# Side-chain swaps in a minibinder against a Rhodobacterales dehydrogenase/thioesterase

The target is the bifunctional 3-hydroxyacyl-CoA dehydrogenase/thioesterase from Rhodobacterales, possibly one domain of it.

Target sequence: MQEITLGLPSGGPDPRPQHWRGNYRICRVAPGWIDLYGHMNMACYAMVFDLLGHEIFGDCGIGADWTRQTRLGLFTVHAGIDFRRELREGDPLRVTLSLTHHDDKRLFAQMEMHHARQGYLAATMAQTSLCASLETRRAAVFPPETRERLAALM

Starting binder sequence: SMTEEYLKKMDAFFKYMRERGVKNSEELKKAFIEFMAEVNDDSDDDDVEEFYLSQFLASVYTAMLAELEARKKAKK

Structure prediction before any mutation:
């Protein structure tokens, strides 16, 4: 059984002004994302942030290809989500990501989710990711090349 | 793409929960364990893909657990 540590909601990262504007991703709210009350599930906000944020990480050179090459992955260890407005089935949404800070082992990001056509802010997420080795299942430092890349994106 | 596969898995898990009428954390845990057993049976030998899928589904479970607890608290 694989043991994975996930962050719990509490004291999020310090959202420093960071200047790298990450790429964005767009998708539509799928029927399966709707809770029993007809609105996008709170868990689905977290899931979409995580998934689309990971795609943006791929564009930054720290996604699946980077994991295959380095045997390192990013674990979300903390996420603070603010819910602002509802999204409904079929709504186009847009996730943007900014890298705000990193240390030897952690990466801090601020994400926003907007309705892609109407422009309103649906939710925000402050996320902390921990670099960990797939080999040891323990925290690991970012390689020097990765740290240089992250610094250049901030 | 990997993202499309993960979104499909997310949709499948929500469908799985709706079919079982999951309403509380105990039922959620049971549904998640059963769903993960099926996902693991279908995974290939790519351990990086398994890592990312497992991370994603664990994130799903954790977020849903938090939502259920928050809704309980709001009703009191």
């Amino acid at each position: 059984m694989q043991e994975i540590t996930l962050g719990l909601p509490s004291g999020g990262p310090d959202p420093r002004p960071q200047h790298w504007r990450g790429n964005y991703r767009i998708c539509r709210v799928a029927p399966g994302w709707i809770d029993l009350y007809g609105h996008m599930n709170m868990a689905c906000y977290a899931m979409v942030f995580d998934l689309l944020g990971h795609e943006i990480f791929g564009d930054c050179g720290i996604g699946a290809d980077w994991t295959r090459q380095t045997r390192l992955g990013l674990f979300t260890v903390h996420a603070g989500i603010d819910f602002r407005r509802e999204l409904r089935e079929g709504d186009p949404l847009r996730v943007t990501l900014s890298l705000t800070h990193h240390d030897d082992k952690r990466l801090f990001a601020q994400m926003e989710m907007h309705h892609a056509r109407q422009g309103y802010l649906a939710a925000t997420m402050a996320q902390t990711s921990l670099c960990a080795s797939l080999e040891t299942r323990r925290a690991a430092v970012f390689p020097p090349e990765t740290r240089e890349r992250l610094a250049a994106l901030m | 793409s990997m993202t499309e596969e993960y979104l499909k898995k997310m949709d499948a898990f929500f469908k799985y929960m709706r079919e079982r009428g999951v309403k509380n954390s105990e039922e959620l845990k049971k549904a998640f364990i059963e769903f993960m057993a099926e996902v693991n049976d279908d995974s290939d030998d790519d351990d990086v893909e398994e890592f990312y899928l497992s991370q994603f589904l664990a994130s799903v479970y954790t977020a849903m657990l938090a939502e259920l607890e928050a809704r309980k608290k709001a009703k009191k």

All structures and binding effects described here are computed predictions rather than measurements.

## The start of helix 3 and the preceding loop

The first step is Y52T, in the binder's helix 3. Tyr52 rests against the target's His54, Ala64 and Thr67, and hydrogen-bonds to Thr67 and the Gly63 backbone. As I read the prediction, the swap is a loss for binding, and the starting sequence remains the working design. The variant cannot be placed reliably; threonine is probably too short to span this site.

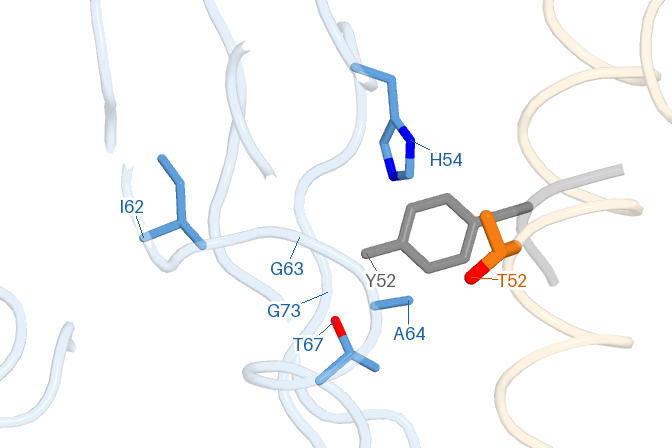
Y52T near the target's His54, Ala64 and Thr67, with the old side chain gray, the new one orange and target residues blue. Only one of the repeated predictions is pictured each time, with dashes for its possible hydrogen bonds; the text counts only contacts that most of the models share.

F14H+Y52F+F56Y alters Tyr52 again, along with Phe14 in helix 1, which touches the target's Cys44 and Met47, and Phe56 in helix 3, which also touches Met47. In this model, the swaps appear to leave the binder far worse at binding, and they are discarded. No dependable pose emerges. Losing the Tyr52 hydroxyl or adding polar groups beside Met47 could each be costly, but their effects cannot be separated.

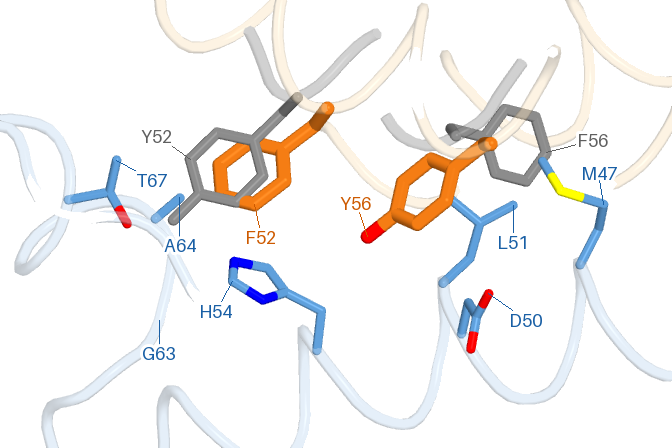
Y52F and F56Y with the target's Met47, Asp50, Leu51, His54 and Thr67.

D46L replaces a binder loop aspartate that forms a salt bridge with the target's Arg68. With this swap, predicted binding drops, so Asp46 stays. The pose is uncertain, but leucine cannot pair with arginine, which plausibly accounts for the loss.

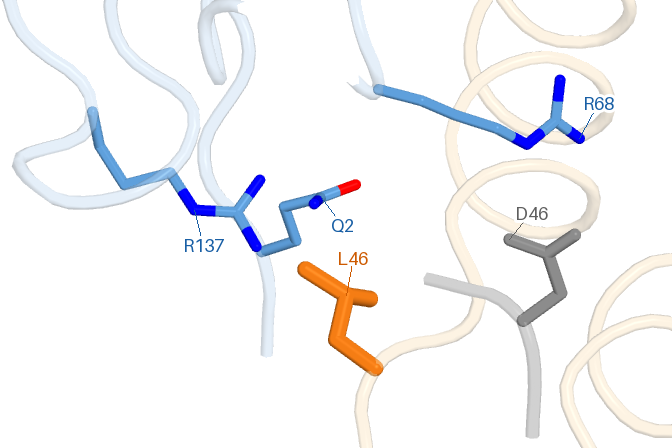
D46L laid onto the earlier design's pose, near the target's Arg68 and Arg137.

Y52R returns to the tyrosine lying against the target's His54, Ala64 and Thr67. Modelled engagement of the target intensifies, and this variant becomes the working design. Arg52 touches and hydrogen-bonds to His54, and the pose shifts: the binder's Asp11 reaches the target's Ala30, while Asp11 and Arg18 both bond to the Gly32 backbone. The benefit may come as much from this repositioning as from arginine's long, polar side chain.

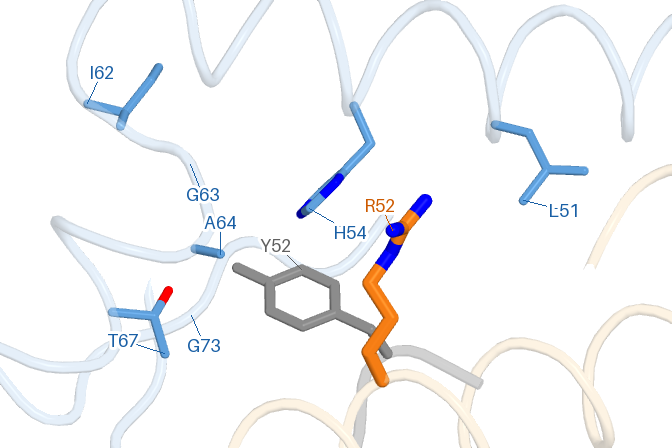
Y52R with the target's Leu51, His54, Ala64 and Thr67.

## Contacts along helices 1 and 3

In D11T+M64L+E69K, Asp11 gives way at its site by the target's Ala30 and Gly32, while Met64 and Glu69 in helix 3 have no persistent contacts at this stage. This form of the binder is predicted to grip more tightly, and all three swaps carry forward. Thr11 lies against the target's Trp33 and hydrogen-bonds to it, Leu64 meets Ala43, and Lys69 makes no lasting contact. The binder's Gln55 gains a bond to the Thr76 backbone, and Phe56 and Ser59 reach Asp50, although Arg52 loses its bond to His54. A better fit along both helices is likely, with no single swap identifiable as the cause.

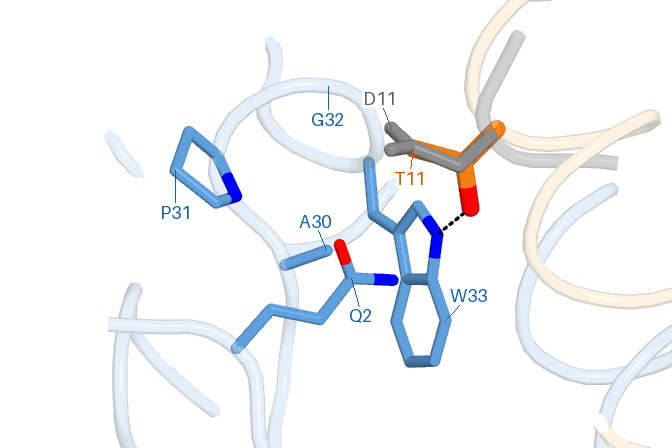
D11T with the target's Ala30, Gly32 and Trp33.

E4Y+D46E+L64I changes Glu4, which only grazes the target's Ile4 and Leu6; Asp46, which pairs with Arg68; and Leu64, which touches Ala43. Benchmarked against the working design, the variant ranks far lower for predicted binding and is set aside. Two swaps are chemically conservative, but without a trustworthy pose the source of the loss is unknown.

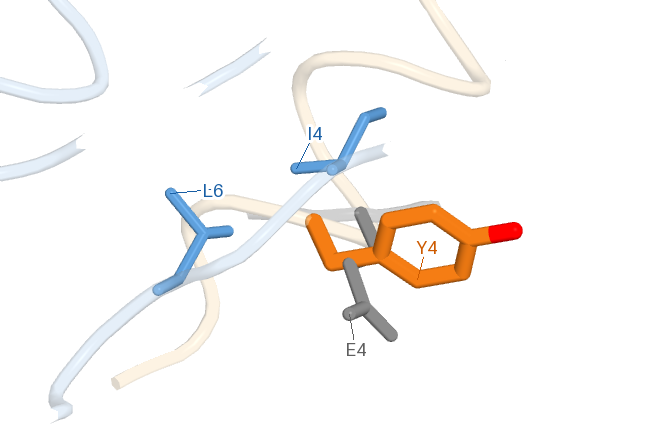
E4Y laid onto the earlier design's pose, beside the target's Ile4 and Leu6.

E67L acts late in helix 3, where Glu67 touches the target's Met42 and hydrogen-bonds to the Ala43 backbone. I take the computed result as a large loss for binding, and Glu67 is kept. Leu67 only brushes Asn41, Met42 and Ala43, and the binder's Leu7, Thr11 and Gln55 each lose a contact, though Met10 gains some. A hydrophobic side chain probably suits the exposed backbone here poorly.

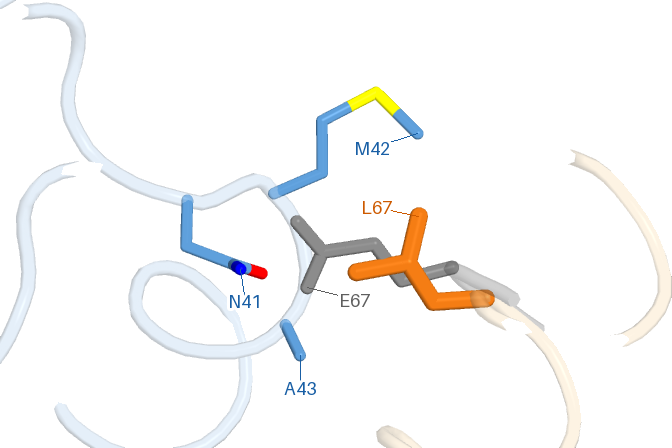
E67L with the target's Asn41, Met42 and Ala43.

T11S removes a methyl group from the threonine that both touches and hydrogen-bonds to the target's Trp33. In the model, this leaves the binder much worse at binding, so Thr11 remains. Ser11 keeps the bond but loses the packing, and the binder's Thr3 and Leu7 shed contacts too. The methyl may help seat helix 1 against the target.

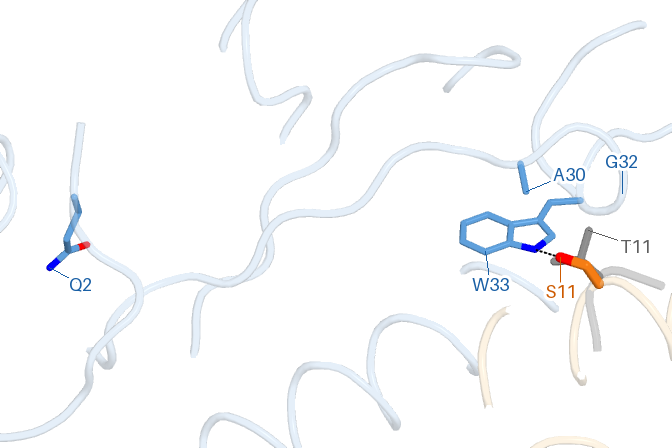
T11S with the target's Ala30, Gly32 and Trp33.

## The surface around the target's Met47 and Leu51

K15H+F51I+F56V replaces Lys15, which has no lasting contact, and two aromatic residues of helix 3. Phe51 lies on the target's Gly73, Phe75 and Leu134, and Phe56 on Met47, Asp50 and Leu51. Predicted binding falls sharply, and the working design stands. The variant has no reliable pose. Smaller, β-branched residues may underfill both sites and destabilize the helix, though no swap is isolated.

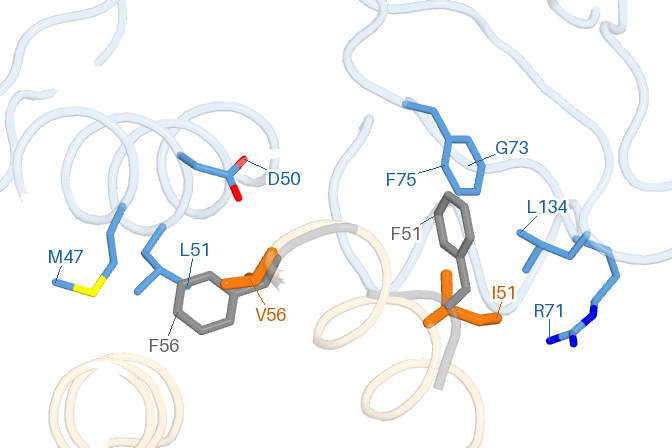
F51I and F56V with the target's Met47, Leu51, Gly73, Phe75 and Leu134.

L7M concerns the helix 1 leucine nestled among the target's Ile4, Trp33, Met47 and Leu51. Computed engagement strengthens, and the swap joins the working design. Met7 retains all these neighbors except Ile4. The contacts alone do not explain the gain, though a longer, flexible chain may fit this hydrophobic site better.

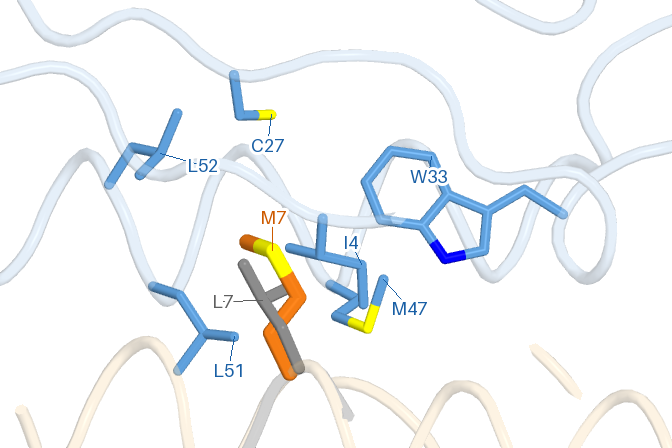
L7M with the target's Ile4, Trp33, Met47, Leu51 and Leu52.

F56M+T62D+A63V alters three helix 3 residues: Phe56 on the target's Met47, Asp50 and Leu51; Thr62, with no regular partner; and Ala63 on Ala43. This form is expected to grip less tightly and is not retained. Met56 keeps the same neighbors, Asp62 finds no stable partner, and Val63 adds Met42 and Ala46. However, the binder's Arg52 trades the salt bridge and backbone bond it has by now formed with Asp50 for a bond to His54, and Glu67 loses its backbone bond. These losses may outweigh the added packing and a regained salt bridge from the binder's Glu49 to Arg68.

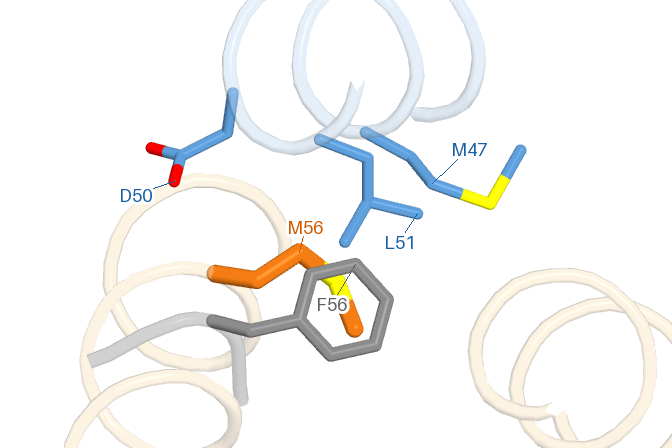
F56M with the target's Met47, Asp50 and Leu51.

Y6L+F14M+R18K runs along helix 1. Tyr6 touches the target's Leu51, Phe14 covers Ala43, Cys44 and Met47, and Arg18 bonds to the Gly32 backbone. Compared with the working design, the variant ranks higher for predicted binding and replaces it. Leu6 still meets Leu51, Met14 lies on Asn41 and Cys44, and Lys18 has no steady partner. Elsewhere, Met7 reaches the target's Leu52, Phe51 reaches Leu74, and Glu67 bonds to the Met42 backbone. Slimmer side chains may collectively let the binder settle more snugly.

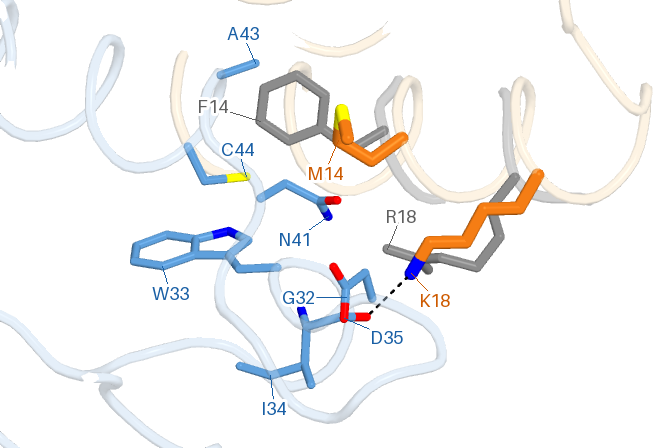
F14M and R18K with the target's Gly32, Asn41, Ala43 and Cys44.

## The Met42 backbone and the central patch

E67Q neutralizes Glu67, which now touches the target's Asn41 and Met42, bonds to the Met42 backbone and sits near the like-charged Asp35. To my reading, the swap is a non-event for predicted binding, and it is not adopted. Gln67 bonds to the backbones of Met42 and Ala43, while contacts in helix 1 reshuffle. The charge seems to matter little on balance.

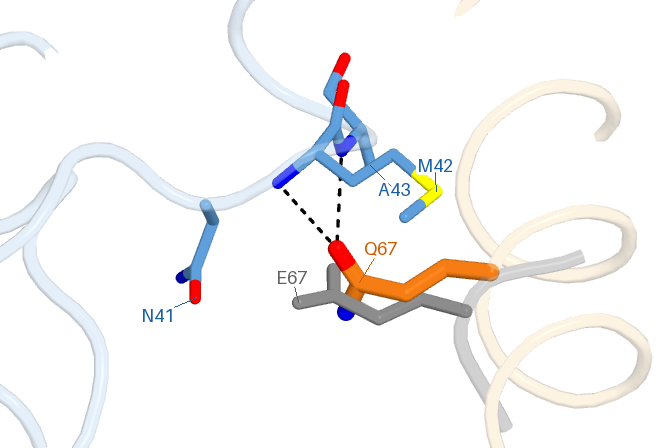
E67Q with the target's Asn41, Met42 and Ala43.

E67N puts a shorter amide in place of the same glutamate beside the target's Met42. In this model, the binder appears no better or worse at binding, and the working design is unchanged. Asn67 preserves the packing and the backbone bond, suggesting some latitude in length.

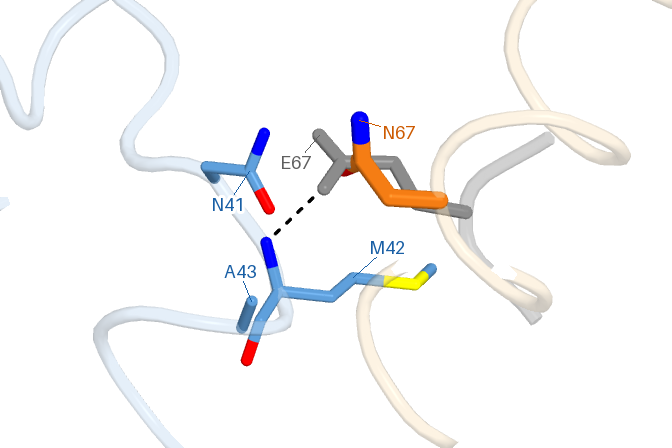
E67N with the target's Asn41, Met42 and Ala43.

R52K exchanges the arginine that touches the target's His54 and holds Asp50 by a salt bridge and a backbone hydrogen bond. Binding drops steeply in the prediction, so Arg52 stays. Lys52 keeps only the His54 contact, and the binder's Phe56 also parts from Asp50. Positive charge alone seems insufficient; arginine's reach and multiple hydrogen-bond donors probably matter.

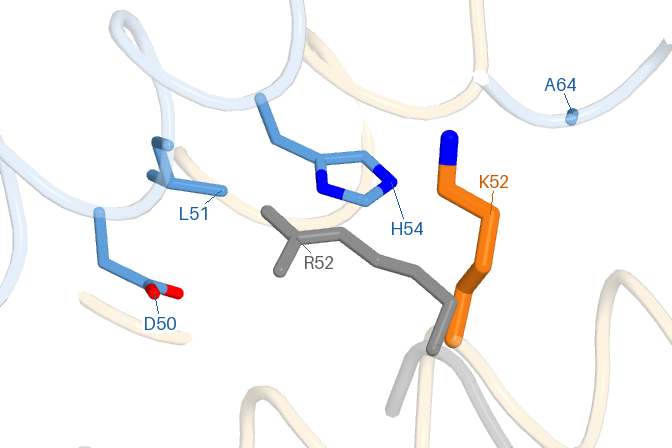
R52K with the target's Asp50, Leu51 and His54.

E67D shortens the glutamate at the target's Asn41 and Met42 while keeping its charge. Modelled engagement persists essentially unchanged, and Glu67 is retained. Asp67 makes only glancing contact, so the backbone bond appears dispensable. Leucine's earlier failure may therefore reflect its hydrophobicity rather than a lost bond, although it was tried in an earlier design.

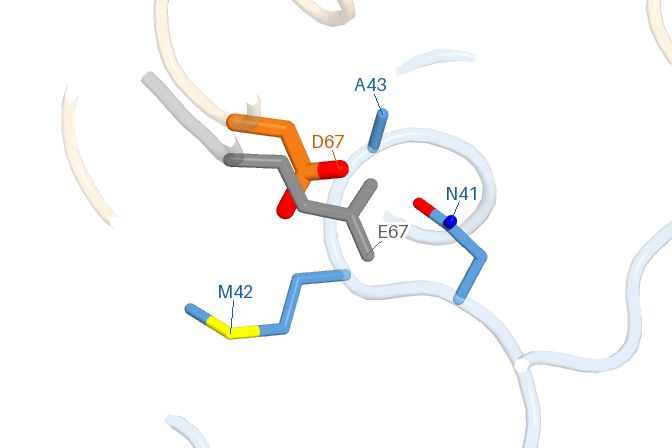
E67D with the target's Asn41, Met42 and Ala43.

M7A truncates the methionine lodged among the target's Trp33, Met47, Leu51 and Leu52. The alanine form is predicted to grip less tightly and is dropped. Ala7 scarcely reaches the target's Leu6 and Leu51, and the binder's Phe56 and Glu67 each lose a contact. The hydrophobic site is probably left underfilled.

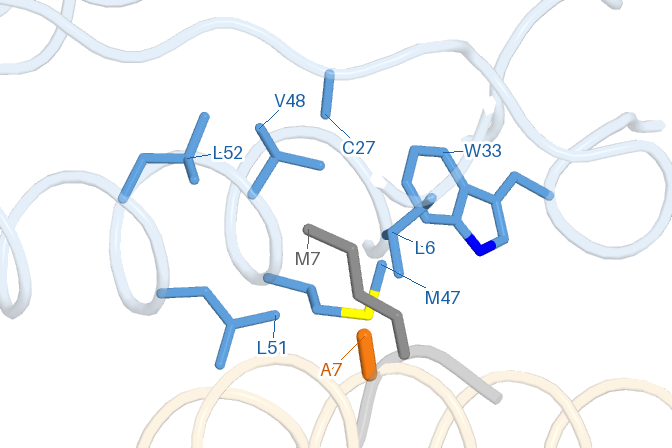
M7A with the target's Trp33, Met47, Leu51 and Leu52.

S59L enlarges a helix 3 serine that touches the target's Asp50. Set against the working design, the variant ranks higher for computed binding and is carried forward. Leu59 contacts both Ala46 and Asp50, while the binder's Phe56 leaves Asp50. Leucine likely fills space that serine leaves open, and it also favors a helix.

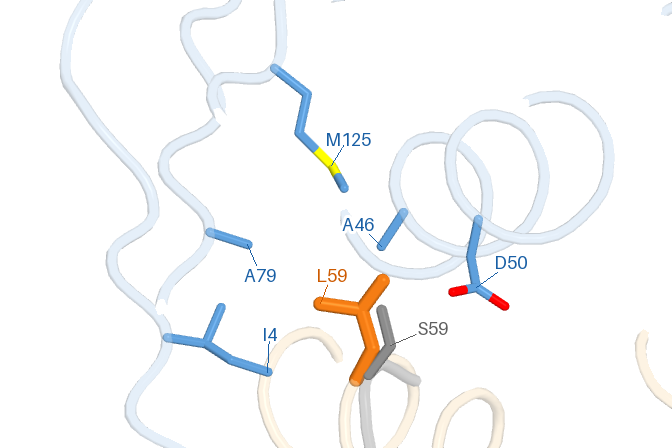
S59L with the target's Ala46, Asp50, Ala79 and Met125.

## The interface as a whole

The best design combines Y6L+L7M+D11T+F14M+R18K+Y52R+S59L+M64L+E69K. Its modelled interface is confident, and its predicted binding is far better than that of the start.

Final binder sequence: SMTEELMKKMTAFMKYMKERGVKNSEELKKAFIEFMAEVNDDSDDDDVEEFRLSQFLALVYTALLAELKARKKAKK

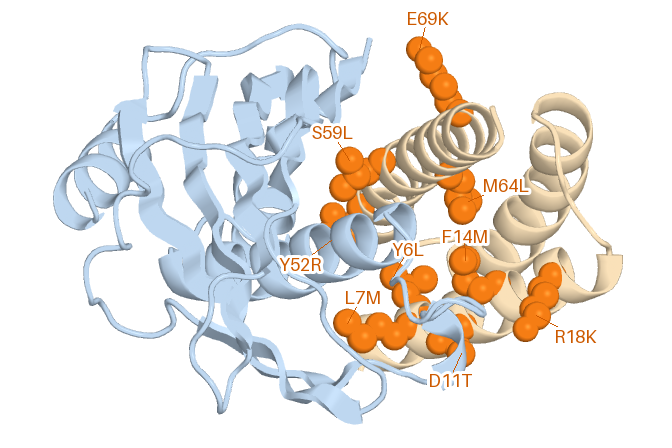
The whole final complex, with the target pale blue, the binder pale orange and side chains that differ from the start as orange spheres.

The predictions favor hydrophobic coverage of the target's Trp33, Ala46, Met47 and Leu51. Single swaps support a long, flexible methionine at binder position 7, leucine at 59, and threonine at 11, where both hydroxyl and methyl appear useful. Phe51, against the target's Gly73 to Phe75 strand and Leu134, and Phe56, against Met47 and Leu51, also seem worth keeping, though they are varied only in combinations. The same caution applies to Leu6, Met14 and Leu64.

Among polar contacts, the predictions favor arginine at binder position 52, facing the target's Asp50 and His54, and aspartate at 46, facing Arg68. Position 67 accepts glutamate, glutamine, asparagine or aspartate about equally. They argue against leucine at 46 or 67, against shrinking residues 7 or 11, and against threonine or lysine at 52. Even a seemingly conservative swap can be costly in the model when it removes the particular group that reaches the target.